# Tuning a minibinder against a fungal cupin domain

The target was a Cupin type-2 domain-containing protein from Dikarya.

Target sequence: MAAPVSLPDVIASITSHWSPHLVATINNHHVKVAKIDGAFIWHAHENSDEVFYLISGKLTMEMEGGAVEVEARAEIRNVLMKPGDMFTVPKGVRHRPVAEDAVIMMIEREDTVNTGDQVDSERTRVVKDAR

Starting minibinder: GDKWRPSLSKSPKELLAIAREAKKSGELEELAREMIRLATEKGNSGARYLARLTAALMPKDDPIAQEIRRRLQ

Folding the sequences together gives this model.
Amino acid sequence: MAAPVSLPDVIASITSHWSPHLVATINNHHVKVAKIDGAFIWHAHENSDEVFYLISGKLTMEMEGGAVEVEARAEIRNVLMKPGDMFTVPKGVRHRPVAEDAVIMMIEREDTVNTGDQVDSERTRVVKDAR
Amino acid sequence: GDKWRPSLSKSPKELLAIAREAKKSGELEELAREMIRLATEKGNSGARYLARLTAALMPKDDPIAQEIRRRLQ
């Protein structure tokens, strides 16, 4: 039996921040939602893009700067998102979500781990199947 | 090998501070070699970024800096 998933109901059920909840699949990709607050860790997904959609709250996606290594500047680009904004983090780009009481949707490959290439991180979470 | 590993999920500015400290202490080549290893063997993006920073702090013709630009950029 296939019934629609109520995002409001799933969101209301979330009790922990940074806990990805699987709400749909399409081909080899997952659609996940999470409640997030505060800063995550800097990480990248080497081989896959990741789409963020901001449902509510505030989200700044801190991104490594493209040319800063040439002069050892280490600059950060801030992408400010408002509810309803969608943004793709390109593969291989180090980034860190920084949130103020936000609810996000993520669209990403099915094998995506929330901490990406930062293996053995304490911030790694097992995805909850909320379908 | 492990003395820099806990830092690799840190911000760009924090990683730059690590590279600068390694330069001041004479450890820049050691740091660069370890970051090349972690970036290529483990796919660690923090190591790749830190390797690029070490290359930026070396003379342009330094063989290690040339290797980083060839392999990690």

All structures and outcomes described here were computed, and none was measured in an experiment.

## 1. Leucine 16 to asparagine

Leu16, in the binder's first helix, rested against target Ala72 and Ala74. Changing it to asparagine was predicted to impair binding. Asn16 found no steady partner, and binder Arg52 lost its salt bridge to target Glu69. A polar amide probably suited these alanine methyl groups less well than leucine did.

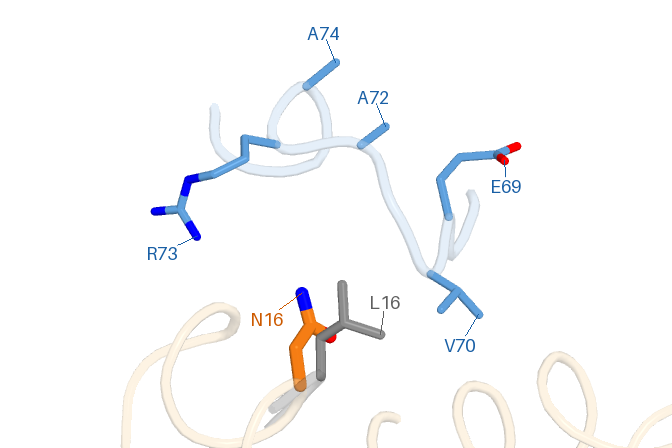
Leucine 16 to asparagine near target Ala72 and Ala74, with the old side chain gray, the new one orange and target residues blue. In every panel, a dashed line is a polar contact in that particular model; only those that persist from model to model count as bonds in the text.

## 2. Serine 11 to alanine, tyrosine 49 to histidine

The binder's loop residue Ser11 touched target Trp42, while Tyr49, in its third helix, met target Glu64, Val68, Glu69 and Arg94. The double mutant was a far poorer predicted binder and could not be placed reliably on the target. Histidine's smaller, more polar ring may have covered this surface poorly, but either mutation could have been responsible.

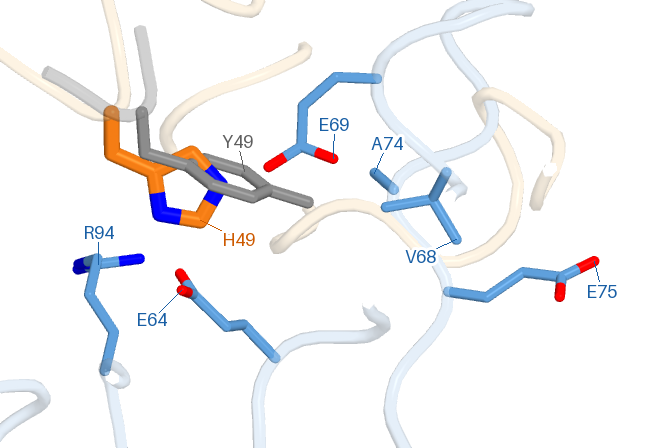
Tyrosine 49 to histidine, overlaid on the earlier design's pose, near target Glu64, Val68, Glu69 and Arg94.

## 3. Serine 45 to asparagine, alanine 56 to leucine

In the binder's third helix, Ser45 touched target Arg94 and hydrogen-bonded to Asp117, and Ala56 lay against target Glu69 and Ala72. With both replaced, the modelled interaction got weaker.

Asn45 made new hydrogen bonds to target Glu46 and the Gly92 backbone, while binder Arg48 lost its own bond to Gly92. Leu56 met target Val70 instead of the old partners. The pair may have traded contacts more than it added them.

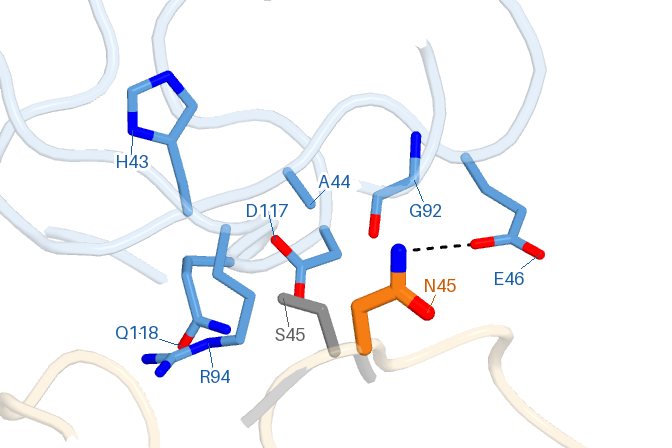
Serine 45 to asparagine among target Glu46, Gly92, Arg94 and Asp117.

## 4. Asparagine 44 to methionine

Asn44, in a binder loop, only grazed target Asp117 and Gln118. Predicted affinity was lower with methionine. Met44 still brushed Asp117, but binder Ser9 lost its contact with target Ile41 and its backbone hydrogen bond to Trp42. Asparagine may therefore have helped indirectly, by keeping the binder's loops in position.

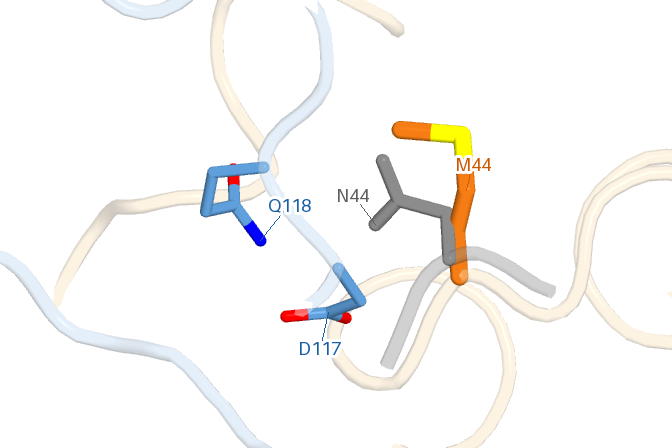
Asparagine 44 to methionine beside target Asp117 and Gln118.

## 5. Lysine 23 to arginine, serine 45 to phenylalanine

Lys23, in the binder's first helix, had no steady target partner, whereas binder Ser45 engaged target Arg94 and Asp117. Together, the mutations were predicted to boost binding, and this mutant became the running best.

Phe45 spread across target Ala44, Glu46, Gly92, Arg94 and Asp117, keeping the backbone hydrogen bond to Asp117. Binder Leu8 gained a backbone bond to target Gln118, although binder Arg48 lost its links to Glu46 and Gly92. Even charged residues offer nonpolar carbons for a ring to cover. Since Arg23 still made no steady contact, Phe45 was the likelier contributor, but neither was tested alone.

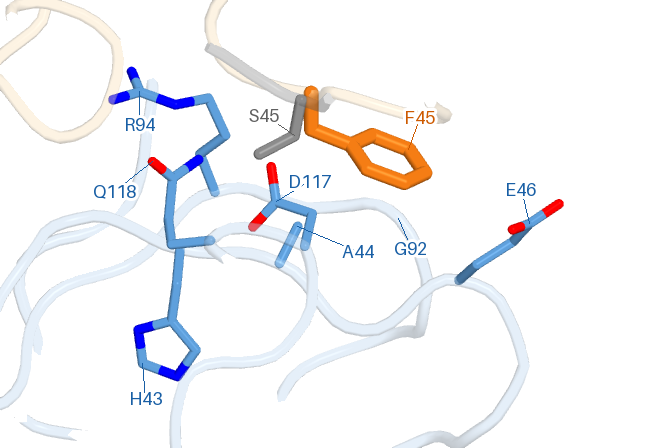
Serine 45 to phenylalanine among target Ala44, Glu46, Gly92, Arg94 and Asp117.

## 6. Alanine 56 to glutamine

In the running best, binder Ala56 made only glancing contact with target Val68. Glutamine here diminished predicted binding, despite hydrogen-bonding to the Val68 backbone. Fixing a flexible side chain and stripping its water may have cost more than the bond returned.

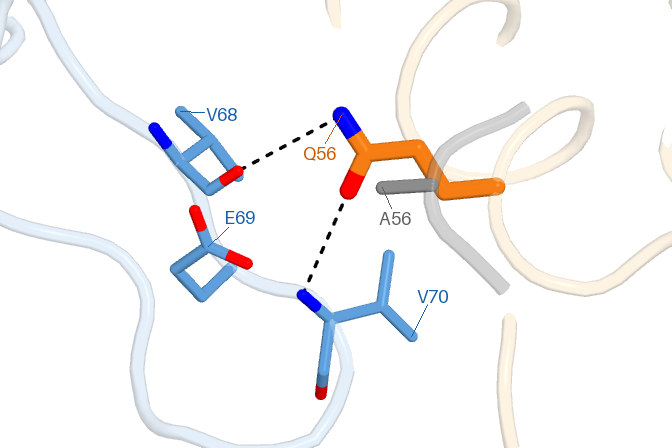
Alanine 56 to glutamine beside target Val68, Glu69 and Val70.

## 7. Proline 12 to alanine, leucine 15 to alanine

In the binder's first helix, Pro12 nestled against target Trp42, Ala74 and Ile76, and Leu15 skimmed target Arg94. Predicted affinity fell sharply with the two alanines, and no trustworthy binding arrangement emerged. Losing proline's rigid ring from a hydrophobic patch was a plausible cause, though Leu15 might also have supported the binder's fold.

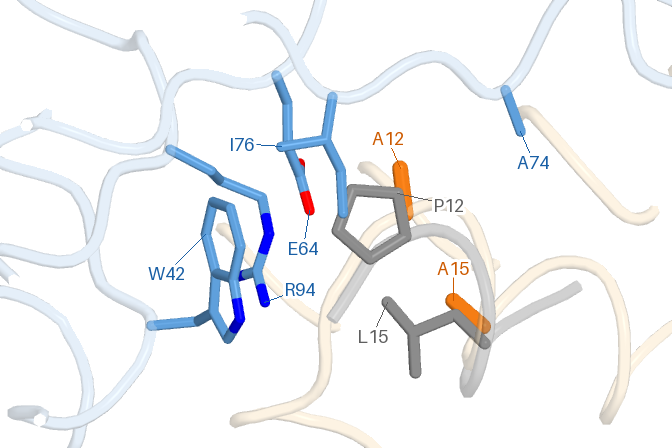
Proline 12 and leucine 15 to alanine near target Trp42, Ala74, Ile76 and Arg94.

## 8. Serine 11 to glycine

Binder Ser11 sat against target Trp42, just ahead of the first helix. Glycine was predicted to improve binding and was carried forward into the running best. Gly11 only lightly touched Trp42 and Arg94, but binder Leu8 regained a backbone hydrogen bond to target Arg94. Glycine's wider range of backbone angles may have let the loop settle more comfortably.

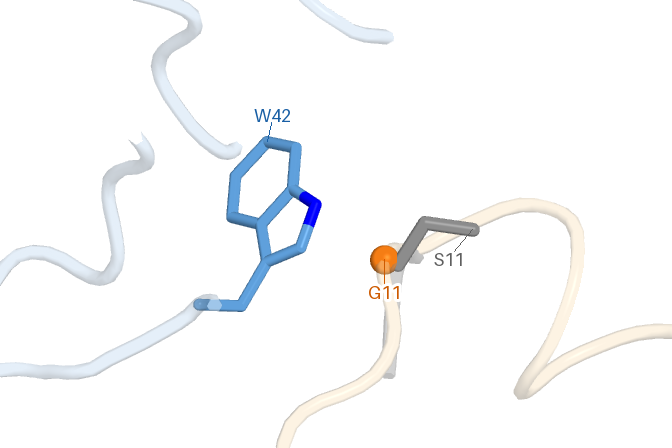
Serine 11 to glycine next to target Trp42.

## 9. Leucine 53 to isoleucine

Leu53, in the binder's third helix, contacted target Ala72. Isoleucine left predicted affinity essentially unchanged, so the running best kept leucine. Ile53 merely brushed target Val68 and Glu71, suggesting that the particular contact with Ala72 was dispensable when size and hydrophobicity were preserved.

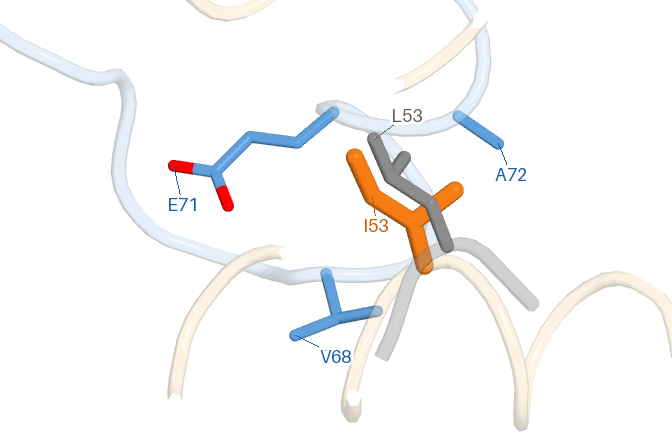
Leucine 53 to isoleucine near target Val68, Glu71 and Ala72.

## 10. Leucine 53 to tyrosine

The same binder leucine, beside target Ala72, was next changed to tyrosine. The modelled interaction weakened. Tyr53 reached target Ala74 and hydrogen-bonded to Glu64, but binder Leu8 lost its backbone bond to target Arg94. Unlike isoleucine, the large ring may have nudged the binder out of its preferred position.

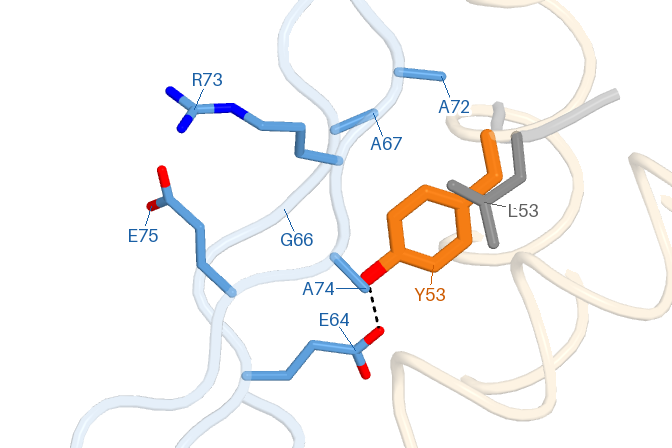
Leucine 53 to tyrosine near target Glu64, Ala72 and Ala74.

## 11. Leucine 16 to phenylalanine

Binder Leu16 now lay against target Arg73 and Ala74. The phenylalanine mutant was a poorer predicted binder, with Phe16 retaining only Ala74. Taken with the asparagine result, this suggested that the site needed both leucine's hydrophobicity and its shape.

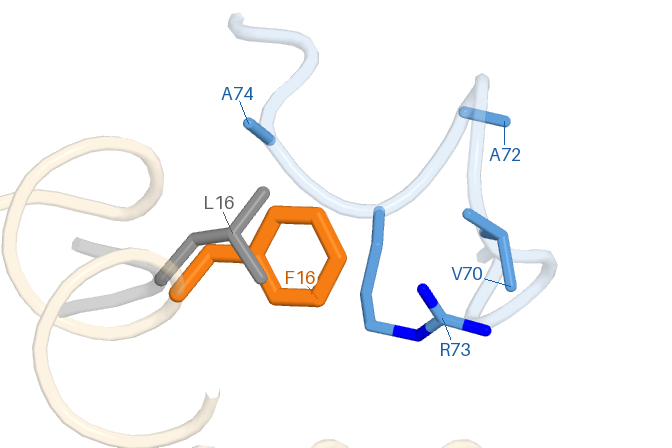
Leucine 16 to phenylalanine near target Ala72, Arg73 and Ala74.

## 12. Proline 12 to arginine

Binder Pro12 fitted against target Trp42, Glu64, Ala74 and Ile76. Arginine was predicted to impair binding severely. Arg12 formed a salt bridge with Glu64 and hydrogen bonds to the backbone of target Gly65 and Ala67, but left Trp42, Ala74 and Ile76. Exposed polar contacts apparently could not replace snug hydrophobic packing, in keeping with the earlier double alanine mutant.

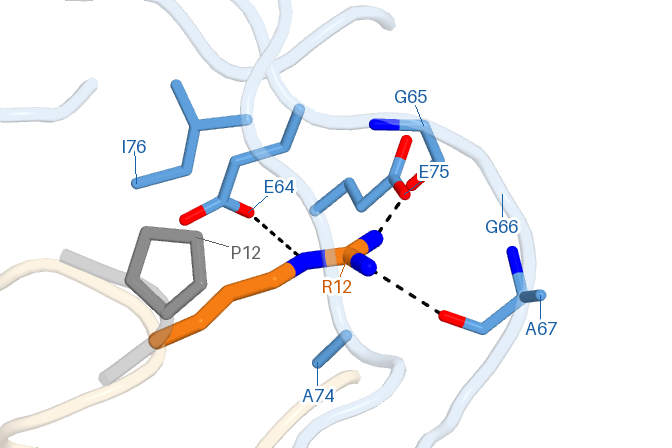
Proline 12 to arginine near target Glu64, Gly65, Ala67, Ala74 and Ile76.

## 13. Lysine 10 to alanine, asparagine 44 to aspartate

Both positions lay in binder loops: Lys10 hydrogen-bonded through its backbone to target Arg94, and Asn44 lightly touched target Asp117 and Gln118. Predicted affinity was lower for this mutant.

Ala10 preserved the backbone bond. Asp44 hydrogen-bonded to Gln118 but brought a negative charge close to Asp117, and binder Leu8 lost its bond to Gln118. Repulsion was a plausible cause, although the loss of lysine could also have mattered.

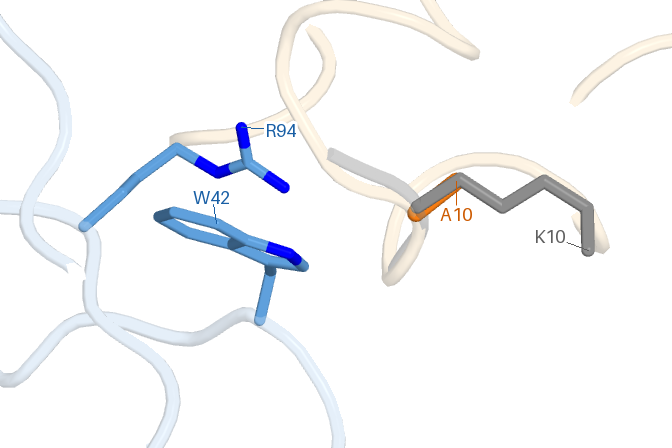
Lysine 10 to alanine near target Trp42 and Arg94.

## 14. Tyrosine 49 to phenylalanine

Binder Tyr49 was by now resting on target Glu64 and Glu71. Without its hydroxyl, the modelled interaction got stronger, and the mutant became the running best. Phe49 contacted Glu64 and Ala67, while binder Arg52 and Ala56 picked up target Ala67 and Glu71, respectively. The plain ring may have fitted the target's loop better, with no polar group to satisfy.

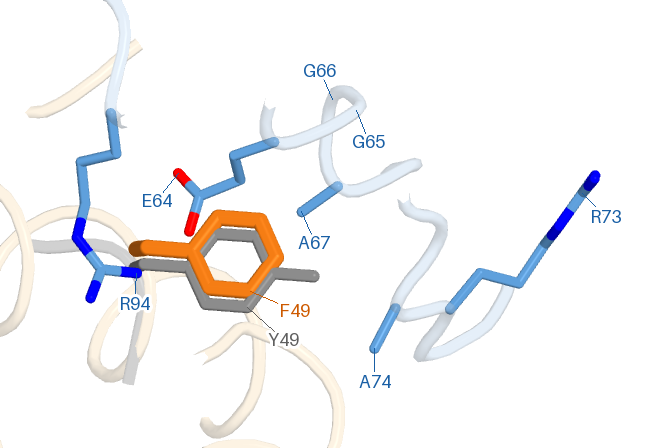
Tyrosine 49 to phenylalanine near target Glu64 and Ala67.

## 15. Serine 9 to phenylalanine

The binder's loop residue Ser9 touched target Ile41 and Gln118 and shared a backbone hydrogen bond with Trp42. Phenylalanine was predicted to diminish binding. Phe9 kept these interactions and added a backbone bond to Gln118, while binder Ala56 lost target Glu71. The contacts did not clearly explain the result.

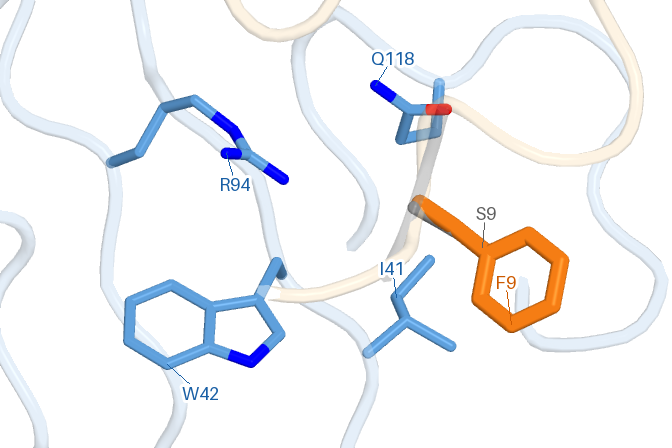
Serine 9 to phenylalanine near target Ile41, Trp42 and Gln118.

## 16. Phenylalanine 45 to proline, phenylalanine 49 to tyrosine

Binder Phe45 covered target Ala44, Glu46, Gly92, Arg94 and Asp117, and Phe49 met target Glu64 and Ala67. The modelled interaction became much weaker with this pair.

Pro45 lost Glu46, Gly92 and the backbone hydrogen bond to Asp117, which proline has no amide hydrogen to donate. Tyr49 kept only Glu64, and binder Ser9 came away from target Ile41 and Trp42. Tyrosine had already proved less favorable alone, and proline probably deepened the loss.

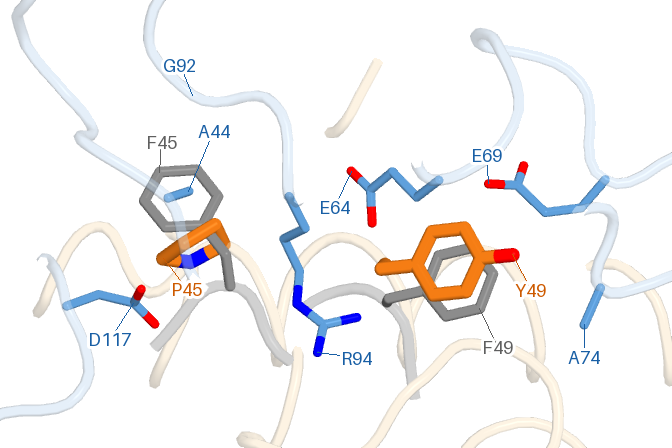
Phenylalanine 45 to proline and phenylalanine 49 to tyrosine near target Ala44, Glu64, Gly92, Arg94 and Asp117.

## The final design

The best design overall was mutant 14, which combined serine 11 to glycine, lysine 23 to arginine, serine 45 to phenylalanine and tyrosine 49 to phenylalanine. Its interface was modelled with confidence, and its predicted affinity was far higher than that of the starting design.

Final sequence: GDKWRPSLSKGPKELLAIAREARKSGELEELAREMIRLATEKGNFGARFLARLTAALMPKDDPIAQEIRRRLQ

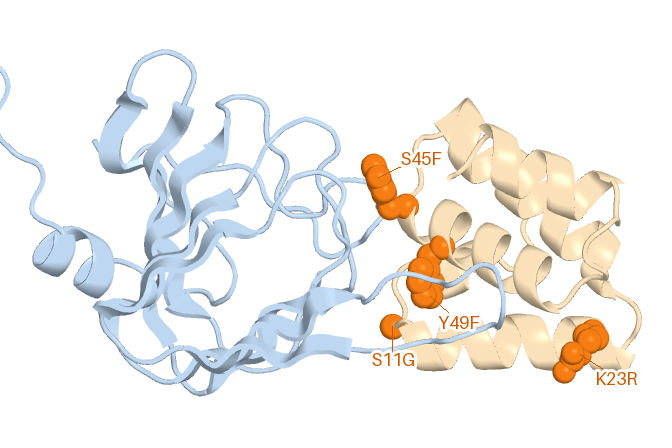
The final complex, with the target pale blue, the binder pale orange and side chains that differ from the start as orange spheres.

## What this target wants from a binder

The predictions favored closely fitted nonpolar side chains: proline at binder position 12 against target Trp42, Ala74 and Ile76, and leucine at 16 against Ala72 and Ala74. They favored phenylalanine at 49 beside target Glu64 and Ala67, and probably at 45, between target Ala44, Gly92, Arg94 and Asp117. Position 53 accepted leucine or isoleucine, and 56 did best as alanine.

Binder residues 8 to 10 supplied backbone hydrogen bonds to target Trp42, Arg94 and Gln118. The predictions favored supporting this loop with serine at 9, glycine at 11 and asparagine at 44.

They disfavored aromatic bulk at binder positions 9, 16 and 53, polar replacements at 12 and 16, and, less certainly, proline at 45 or a negative charge near target Asp117. New hydrogen bonds and salt bridges were no guarantee of higher predicted affinity, especially when they came at the expense of existing packing or backbone bonds.